Minibinder designs against a PadR family transcriptional regulator

The starting design is a 69-residue, three-helix minibinder that sits against a PadR family transcriptional regulator from Pseudomonadota, mainly through its third helix and the loop before it. All structures and binding outcomes here are computed predictions, with no experimental measurement behind them.

Target sequence, possibly one domain of the protein: MMRRMCRQHTQKHARRDDEWGMGRSPGRGRERLFEAGALRLVILHLLQERPRHGYEIIKAIQELTGGTYSPSPGVIYPSLTLLEEMGQVVISEQAGKKQYTLTTAGIQALTDQEEAIQRILHKLQGIGSKADARRLPELQRPMQNLKMALQLRLEKGDITPDILHKIVDALDQATITIERS

Starting design: SEEFLKAAFATFEILKEILLKRARRLGDKRMEKYIEEKFKEAERLVRKNADDKDVYEAWYEEFLDLVNQ

The two are predicted to dock like this:
């Protein structure tokens, strides 16, 4: 939501409104992360690896995007219901939780959509690669400290050319250090 | 069970109030509406799927993550 745009983002951040519980965050107008039906194909792909509970599917999708996106339970569980109604998964109970298992029809749906699945997985991996550094908790505090320090300095006023150059030089040096890492 | 739902919804009320208090402090009316709608959706889905505790757990974790942001 807002977070994530639902997800992607966001807060940035921040934003959920389609089959994935996300979309272009309110007012963003950005491209949908996936084409229609893509979530169901990703679910089937994950179940091909092994049977899973719904929450395990949510976590697996989050991992595929490097933690930048997690589908809402409000999207996942209705999608699982639809897949079961289509005969593509079956439900068994295990320890008070429903476990979903791929059927022959579900396997056939994956086979019929092999190119679509590979395209979707590629998009998910690309998102994960780009977002991994932004998701590191160890980076969040220093970034917030930097933002606050800059904001407080600017509110103080009296920024001379010399002070501005010092600020720019500090940011440039940080950039060089990051690029060399 | 009715005992499970009662406990689940009591927990949701606590998490909802934490998030609403935050949104009100920030003056973010869109976030307030979003929070209200999300908990309503969660309660509906948990009630519909009371035989699958995984549904409650997934919503609990989503809301807990929001609280911890």
């Amino acid at each position: 939501m807002m977070r994530r745009m639902c997800r992607q983002h966001t807060q940035k951040h921040a934003r959920r409104d389609d089959e994935w519980g996300m979309g272009r965050s309110p007012g963003r107008g950005r491209e949908r992360l996936f084409e229609a039906g893509a979530l169901r194909l990703v679910i089937l792909h994950l179940l091909q690896e092994r049977p899973r509970h719904g929450y395990e599917i949510i976590k697996a999708i989050q991992e595929l995007t490097g933690g930048t996106y997690s589908p809402s339970p409000g999207v996942i569980y209705p999608s699982l219901t639809l897949l079961e109604e289509m005969g593509q998964v079956v439900i068994s109970e295990q320890a008070g939780k429903k476990q979903y298992t791929l059927t022959t029809a579900g396997i056939q749906a994956l086979t019929d959509q092999e190119e679509a699945i590979q395209r979707i997985l590629h998009k998910l991996q690309g998102i994960g690669s780009k977002a991994d550094a932004r998701r590191l908790p160890e980076l969040q505090r220093p970034m917030q400290n930097l933002k606050m320090a800059l904001q407080l300095r600017l509110e103080k006023g009296d920024i001379t050319p010399d002070i501005l150059h010092k600020i720019v030089d500090a940011l440039d040096q940080a950039t060089i250090t990051i690029e060399r890492s | 069970s009715e005992e499970f739902l009662k406990a689940a919804f009591a927990t949701f009320e606590i998490l909802k109030e934490i998030l609403l208090k935050r949104a009100r402090r920030l003056g973010d009316k869109r976030m307030e509406k979003y929070i209200e709608e999300k908990f309503k959706e969660a309660e509906r889905l948990v009630r519909k799927n009371a035989d699958d505790k995984d549904v409650y757990e997934a919503w609990y974790e989503e809301f807990l993550d929001l609280v911890n942001q």

In the binder's loop, D51 forms a salt bridge with target K98, and D52 hydrogen-bonds to that lysine's backbone. On helix 3, binder D54 hydrogen-bonds to target Y77 and the backbone of target G54 and Y55, while binder A58 nestles among target Y55, P73 and Y77. Helix 2 contributes K38 and L45. Each design adds binder mutations to the best design so far and is compared with it.

E57→Q + A58→F is predicted to weaken binding greatly, leaving no reliable pose. On helix 3, glutamine removes the charge that pairs with target K97, and phenylalanine probably crowds the small space alanine fills. Either could be responsible.

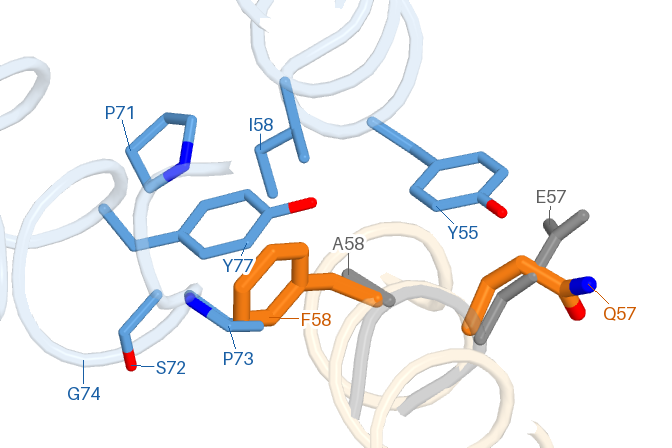
A58→F and E57→Q laid onto the earlier pose near target Y55, P73 and Y77, with old side chains gray, new ones orange and target residues blue. Here and below, any dashes link polar atoms that lie close in one sampled model; the text goes by what most predictions agree on, which may be fewer bonds.

M31→Y + D52→E also sharply weakens predicted binding, and no dependable pose emerges. Binder M31, on helix 2, has no steady target contact. That casts suspicion on the longer glutamate, which may overshoot the backbone of target K98.

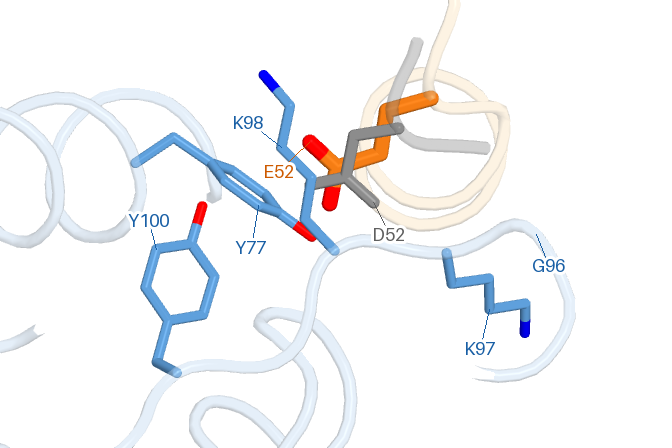
D52→E beside target G96, K97 and K98.

K38→Y + D52→N leaves predicted binding about the same and is not kept. Binder residue 38 trades a hydrogen bond to target S72 for contact with target M2. In the shifted pose, binder E62 bonds to that serine, and binder W59 loses target P73 and G74. Asparagine preserves the bond to the target K98 backbone, suggesting that position 52 can do without a charge.

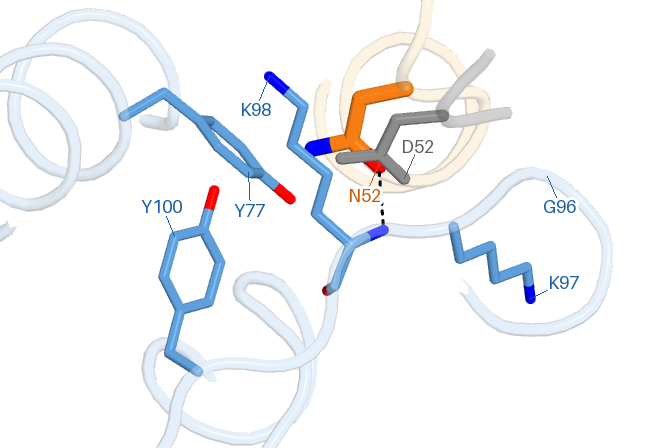
D52→N with target K97, K98 and Y100.

With L45→F + A58→E, predicted binding falls steeply and the pose becomes uncertain. Binder L45 lies against target Y77 and P78, where a ring may fit poorly. Glutamate at 58 would put bulk and charge into a snug, largely nonpolar spot.

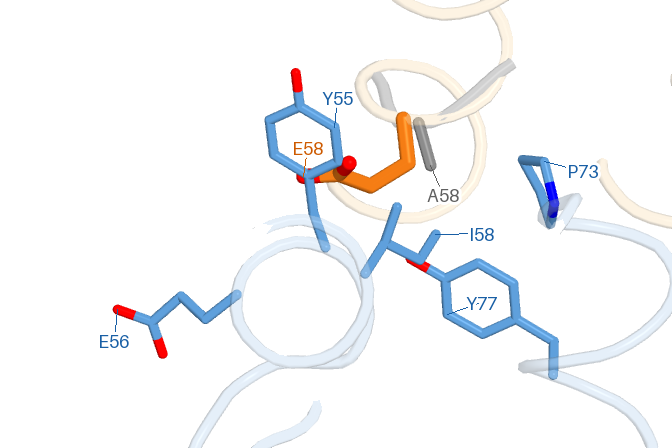
A58→E laid onto the earlier pose among target Y55, P73 and Y77.

D52→E + E61→Q is predicted to bind far more weakly, without a trustworthy pose. Glutamine is a mild change for binder E61, which rests on target Y55. A second loss with D52→E, alongside a different partner, points toward the extra methylene at 52.

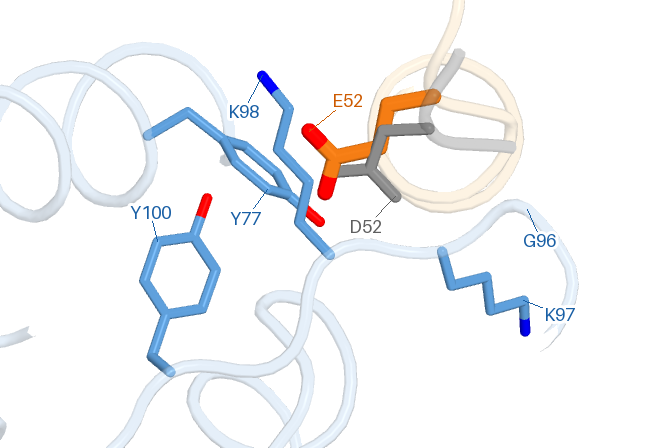
D52→E near target Y77, K97 and K98.

K53→L + E62→Y is predicted to strengthen binding and becomes the best design so far. Both sit on helix 3. Leucine keeps the backbone hydrogen bond to target G96 and adds packing there. Tyrosine lies against target S72 and P73, which glutamate only grazed, and aromatic rings generally pair well with proline. The pose shifts, and binder D54 now also packs against target G54. The gain cannot be assigned to either mutation alone.

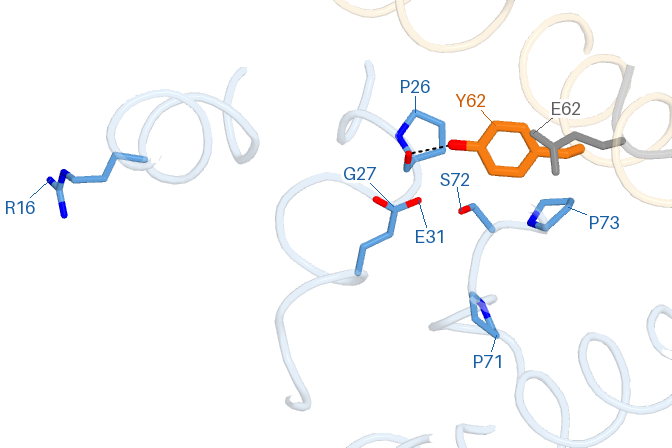
E62→Y alongside target P71, S72 and P73.

L26→V + L45→Q makes no appreciable difference to predicted binding and is set aside. Binder position 26, on helix 1, has no steady target contact either way. Binder L45 by now only brushes the target, while glutamine reaches target Y77 and hydrogen-bonds to the target P73 backbone. Position 45 seems to tolerate a polar side chain.

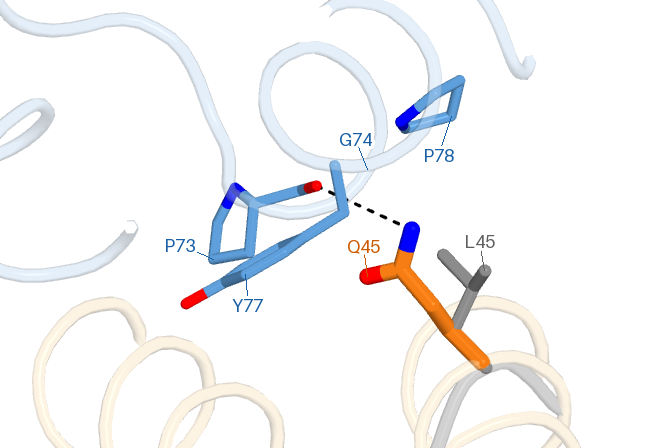
L45→Q near target P73, Y77 and P78, with the old binder laid onto the new pose.

Predicted binding holds level with M31→R + L66→H, which is not carried forward. Arginine gives up methionine's contact with target S25 and just skims target E19. Histidine, late in helix 3, meets target W20, as do binder L19 and Y34. These additions outside the main site bring no evident net benefit.

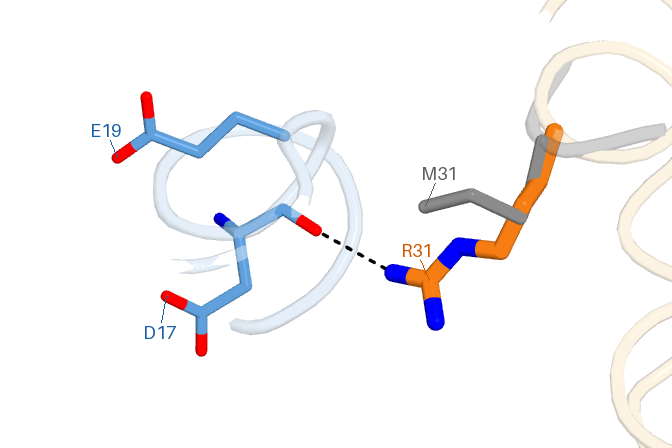
M31→R near target D17 and E19, with the old binder laid onto the new pose.

D51→W + Q69→L is predicted to weaken binding substantially. Tryptophan still touches target K98 but cannot form aspartate's salt bridge, and the pose shifts. The binder's last residue has no steady contact before or after, so the lost charge pair is the likelier cause.

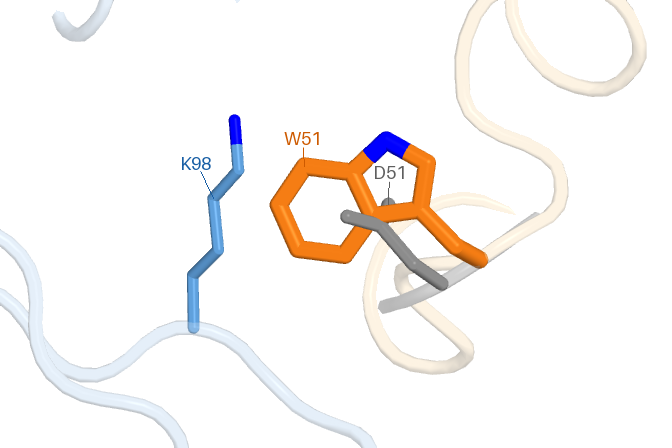
D51→W next to target K98.

Y34→Q + D54→E brings a large drop in predicted binding and a different pose. On helix 2, residue 34 goes from grazing target P26 to touching target W20. Glutamate at 54 gains a salt bridge with target K97 but loses aspartate's side-chain hydrogen bonds to target G54, Y55 and Y77. That network probably depends on the shorter reach.

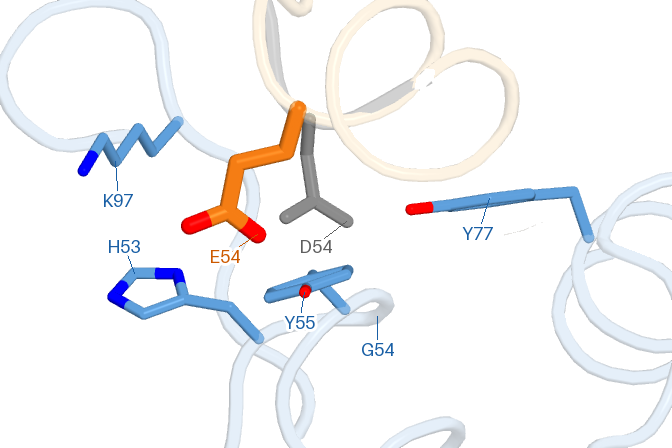
D54→E among target H53, G54, Y55, Y77 and K97, with the old binder laid onto the new pose.

K38→Y + E41→L is expected to weaken binding severely. Binder K38 loses the salt bridge it now makes with target E31, and tyrosine meets target M148, Q151 and L152. Leucine touches target E155, whereas glutamate skimmed target G74. Helix 2 thus gains contacts with another part of the target, and these do not explain the loss. K38→Y was tolerated earlier, so E41→L or the changed context may matter.

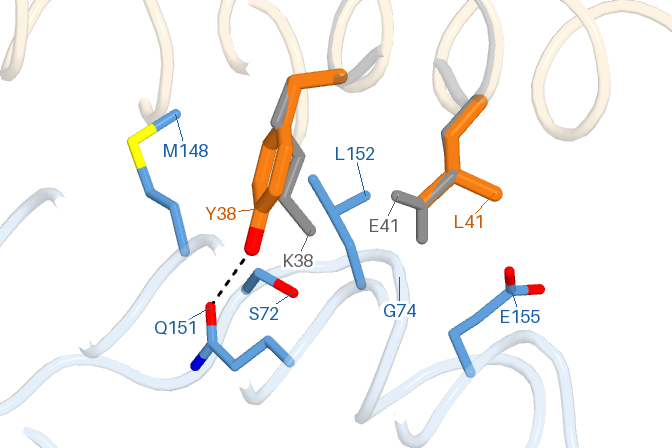
K38→Y and E41→L with target M148, Q151, L152 and E155, the old binder laid onto the new pose.

K38→E + E61→H is predicted to strengthen binding and joins K53→L + E62→Y in the best design so far. Residue 38 exchanges the salt bridge with target E31 for a hydrogen bond to target S72. Histidine keeps position 61 on target Y55, and binder E57 now packs there too. A ring may suit that tyrosine better than a carboxylate does, though neither mutation is tested alone.

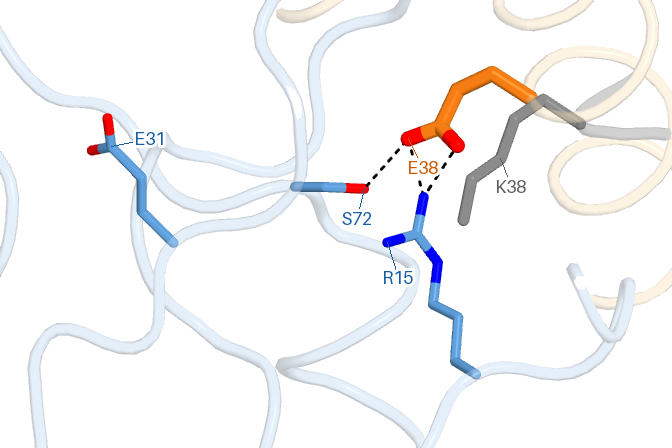
K38→E with target R15, E31 and S72.

For D54→L + A58→L, the prediction is much weaker binding and no settled pose. Leucine cannot make the side-chain hydrogen bonds of binder D54, and at 58 it probably crowds target Y55, P73 and Y77.

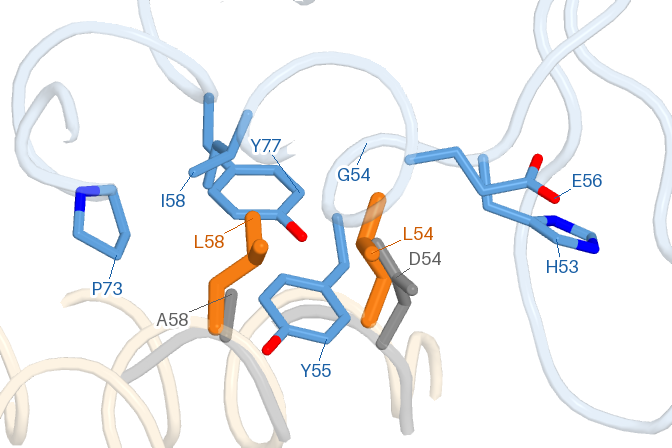
D54→L and A58→L laid onto the earlier pose near target G54, Y55, P73 and Y77.

E17→R + W59→F leaves predicted binding essentially unchanged and is not adopted. Position 17, on the binder's first helix, has no steady target contact. Phenylalanine covers target P73 and G74 as tryptophan does, so the smaller ring appears sufficient.

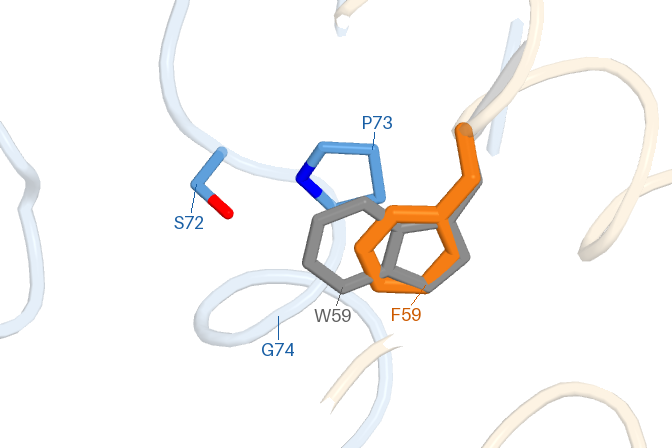
W59→F beside target S72, P73 and G74, with the old binder laid onto the new pose.

D52→L + Y62→F is predicted to weaken binding drastically, with no credible pose. Leucine lacks a polar group for the target K98 backbone. Phenylalanine retains a ring that could lie on target S72 and P73, making position 52 the stronger suspect, although the missing hydroxyl may contribute.

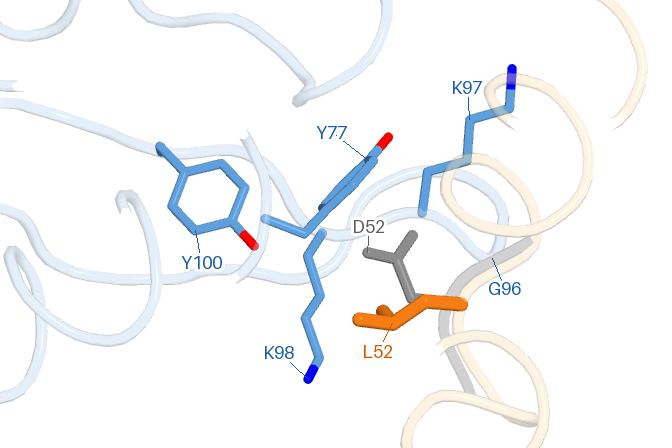
D52→L laid onto the earlier pose near target K97 and K98.

N49→Q + E57→L weakens predicted binding. Binder loop residue 49 stays in only faint contact with the target. Residue 57 loses its salt bridge with target K97 and its packing on target Y55, touching target L154 instead, while binder D54 stops packing against target G54. The lost charge pair is a plausible cause.

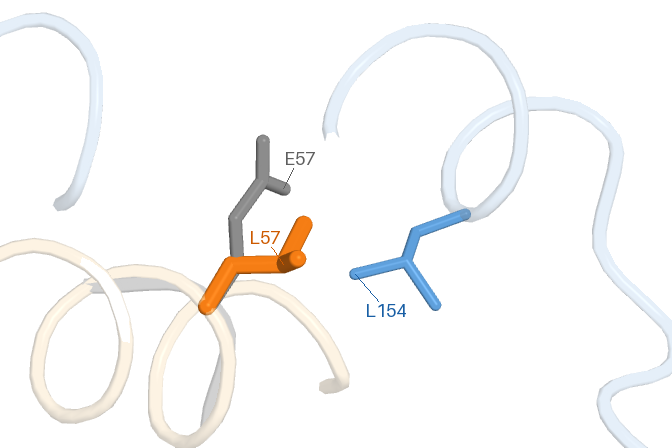
E57→L with target L154, the old binder laid onto the new pose.

E38→D + A58→I is predicted to weaken binding heavily, and no reliable pose remains. Aspartate may fall short of target S72. Branched isoleucine again enlarges binder position 58, where every larger residue tried accompanies a large loss.

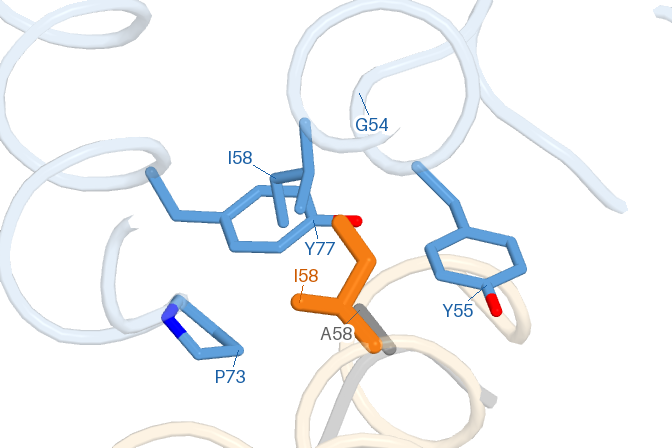
A58→I laid onto the earlier pose among target Y55, I58, P73 and Y77.

The best design overall carries K38→E + K53→L + E61→H + E62→Y. It is predicted to bind far more strongly than the starting design, and its interface is modelled with confidence.

Final design: SEEFLKAAFATFEILKEILLKRARRLGDKRMEKYIEEEFKEAERLVRKNADDLDVYEAWYHYFLDLVNQ

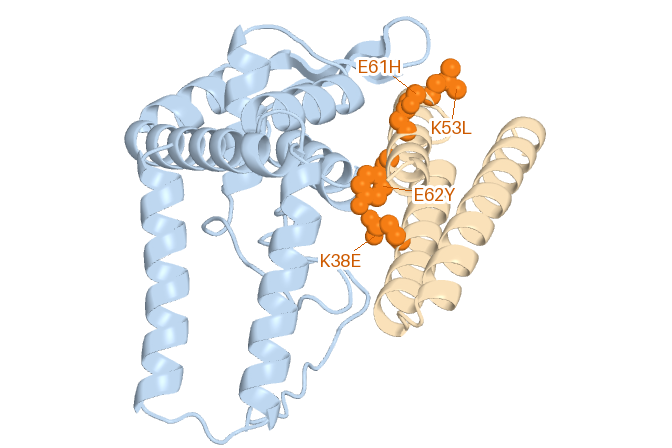
The whole final complex, with the target pale blue, the binder pale orange and side chains that differ from the start as orange spheres.

The predictions favor an interface carried by the binder's third helix and the preceding loop, with each preference inferred from paired mutations. Acids at binder 51 and 57 pair with target K98 and K97. Binder 52 suits a short polar side chain, aspartate or asparagine, for the target K98 backbone. Binder 54 suits aspartate, for target G54, Y55 and Y77, and binder 58 is best left as alanine.

Around this core, the predictions favor leucine at binder 53 against target G96, histidine at 61 on target Y55, aromatic rings at 59 and 62 by target P73, and glutamate at 38 for target S72. They argue against enlarging 58, lengthening 52 or 54, replacing 51, 52, 54 or 57 with hydrophobic residues, and counting on new contacts away from the main site.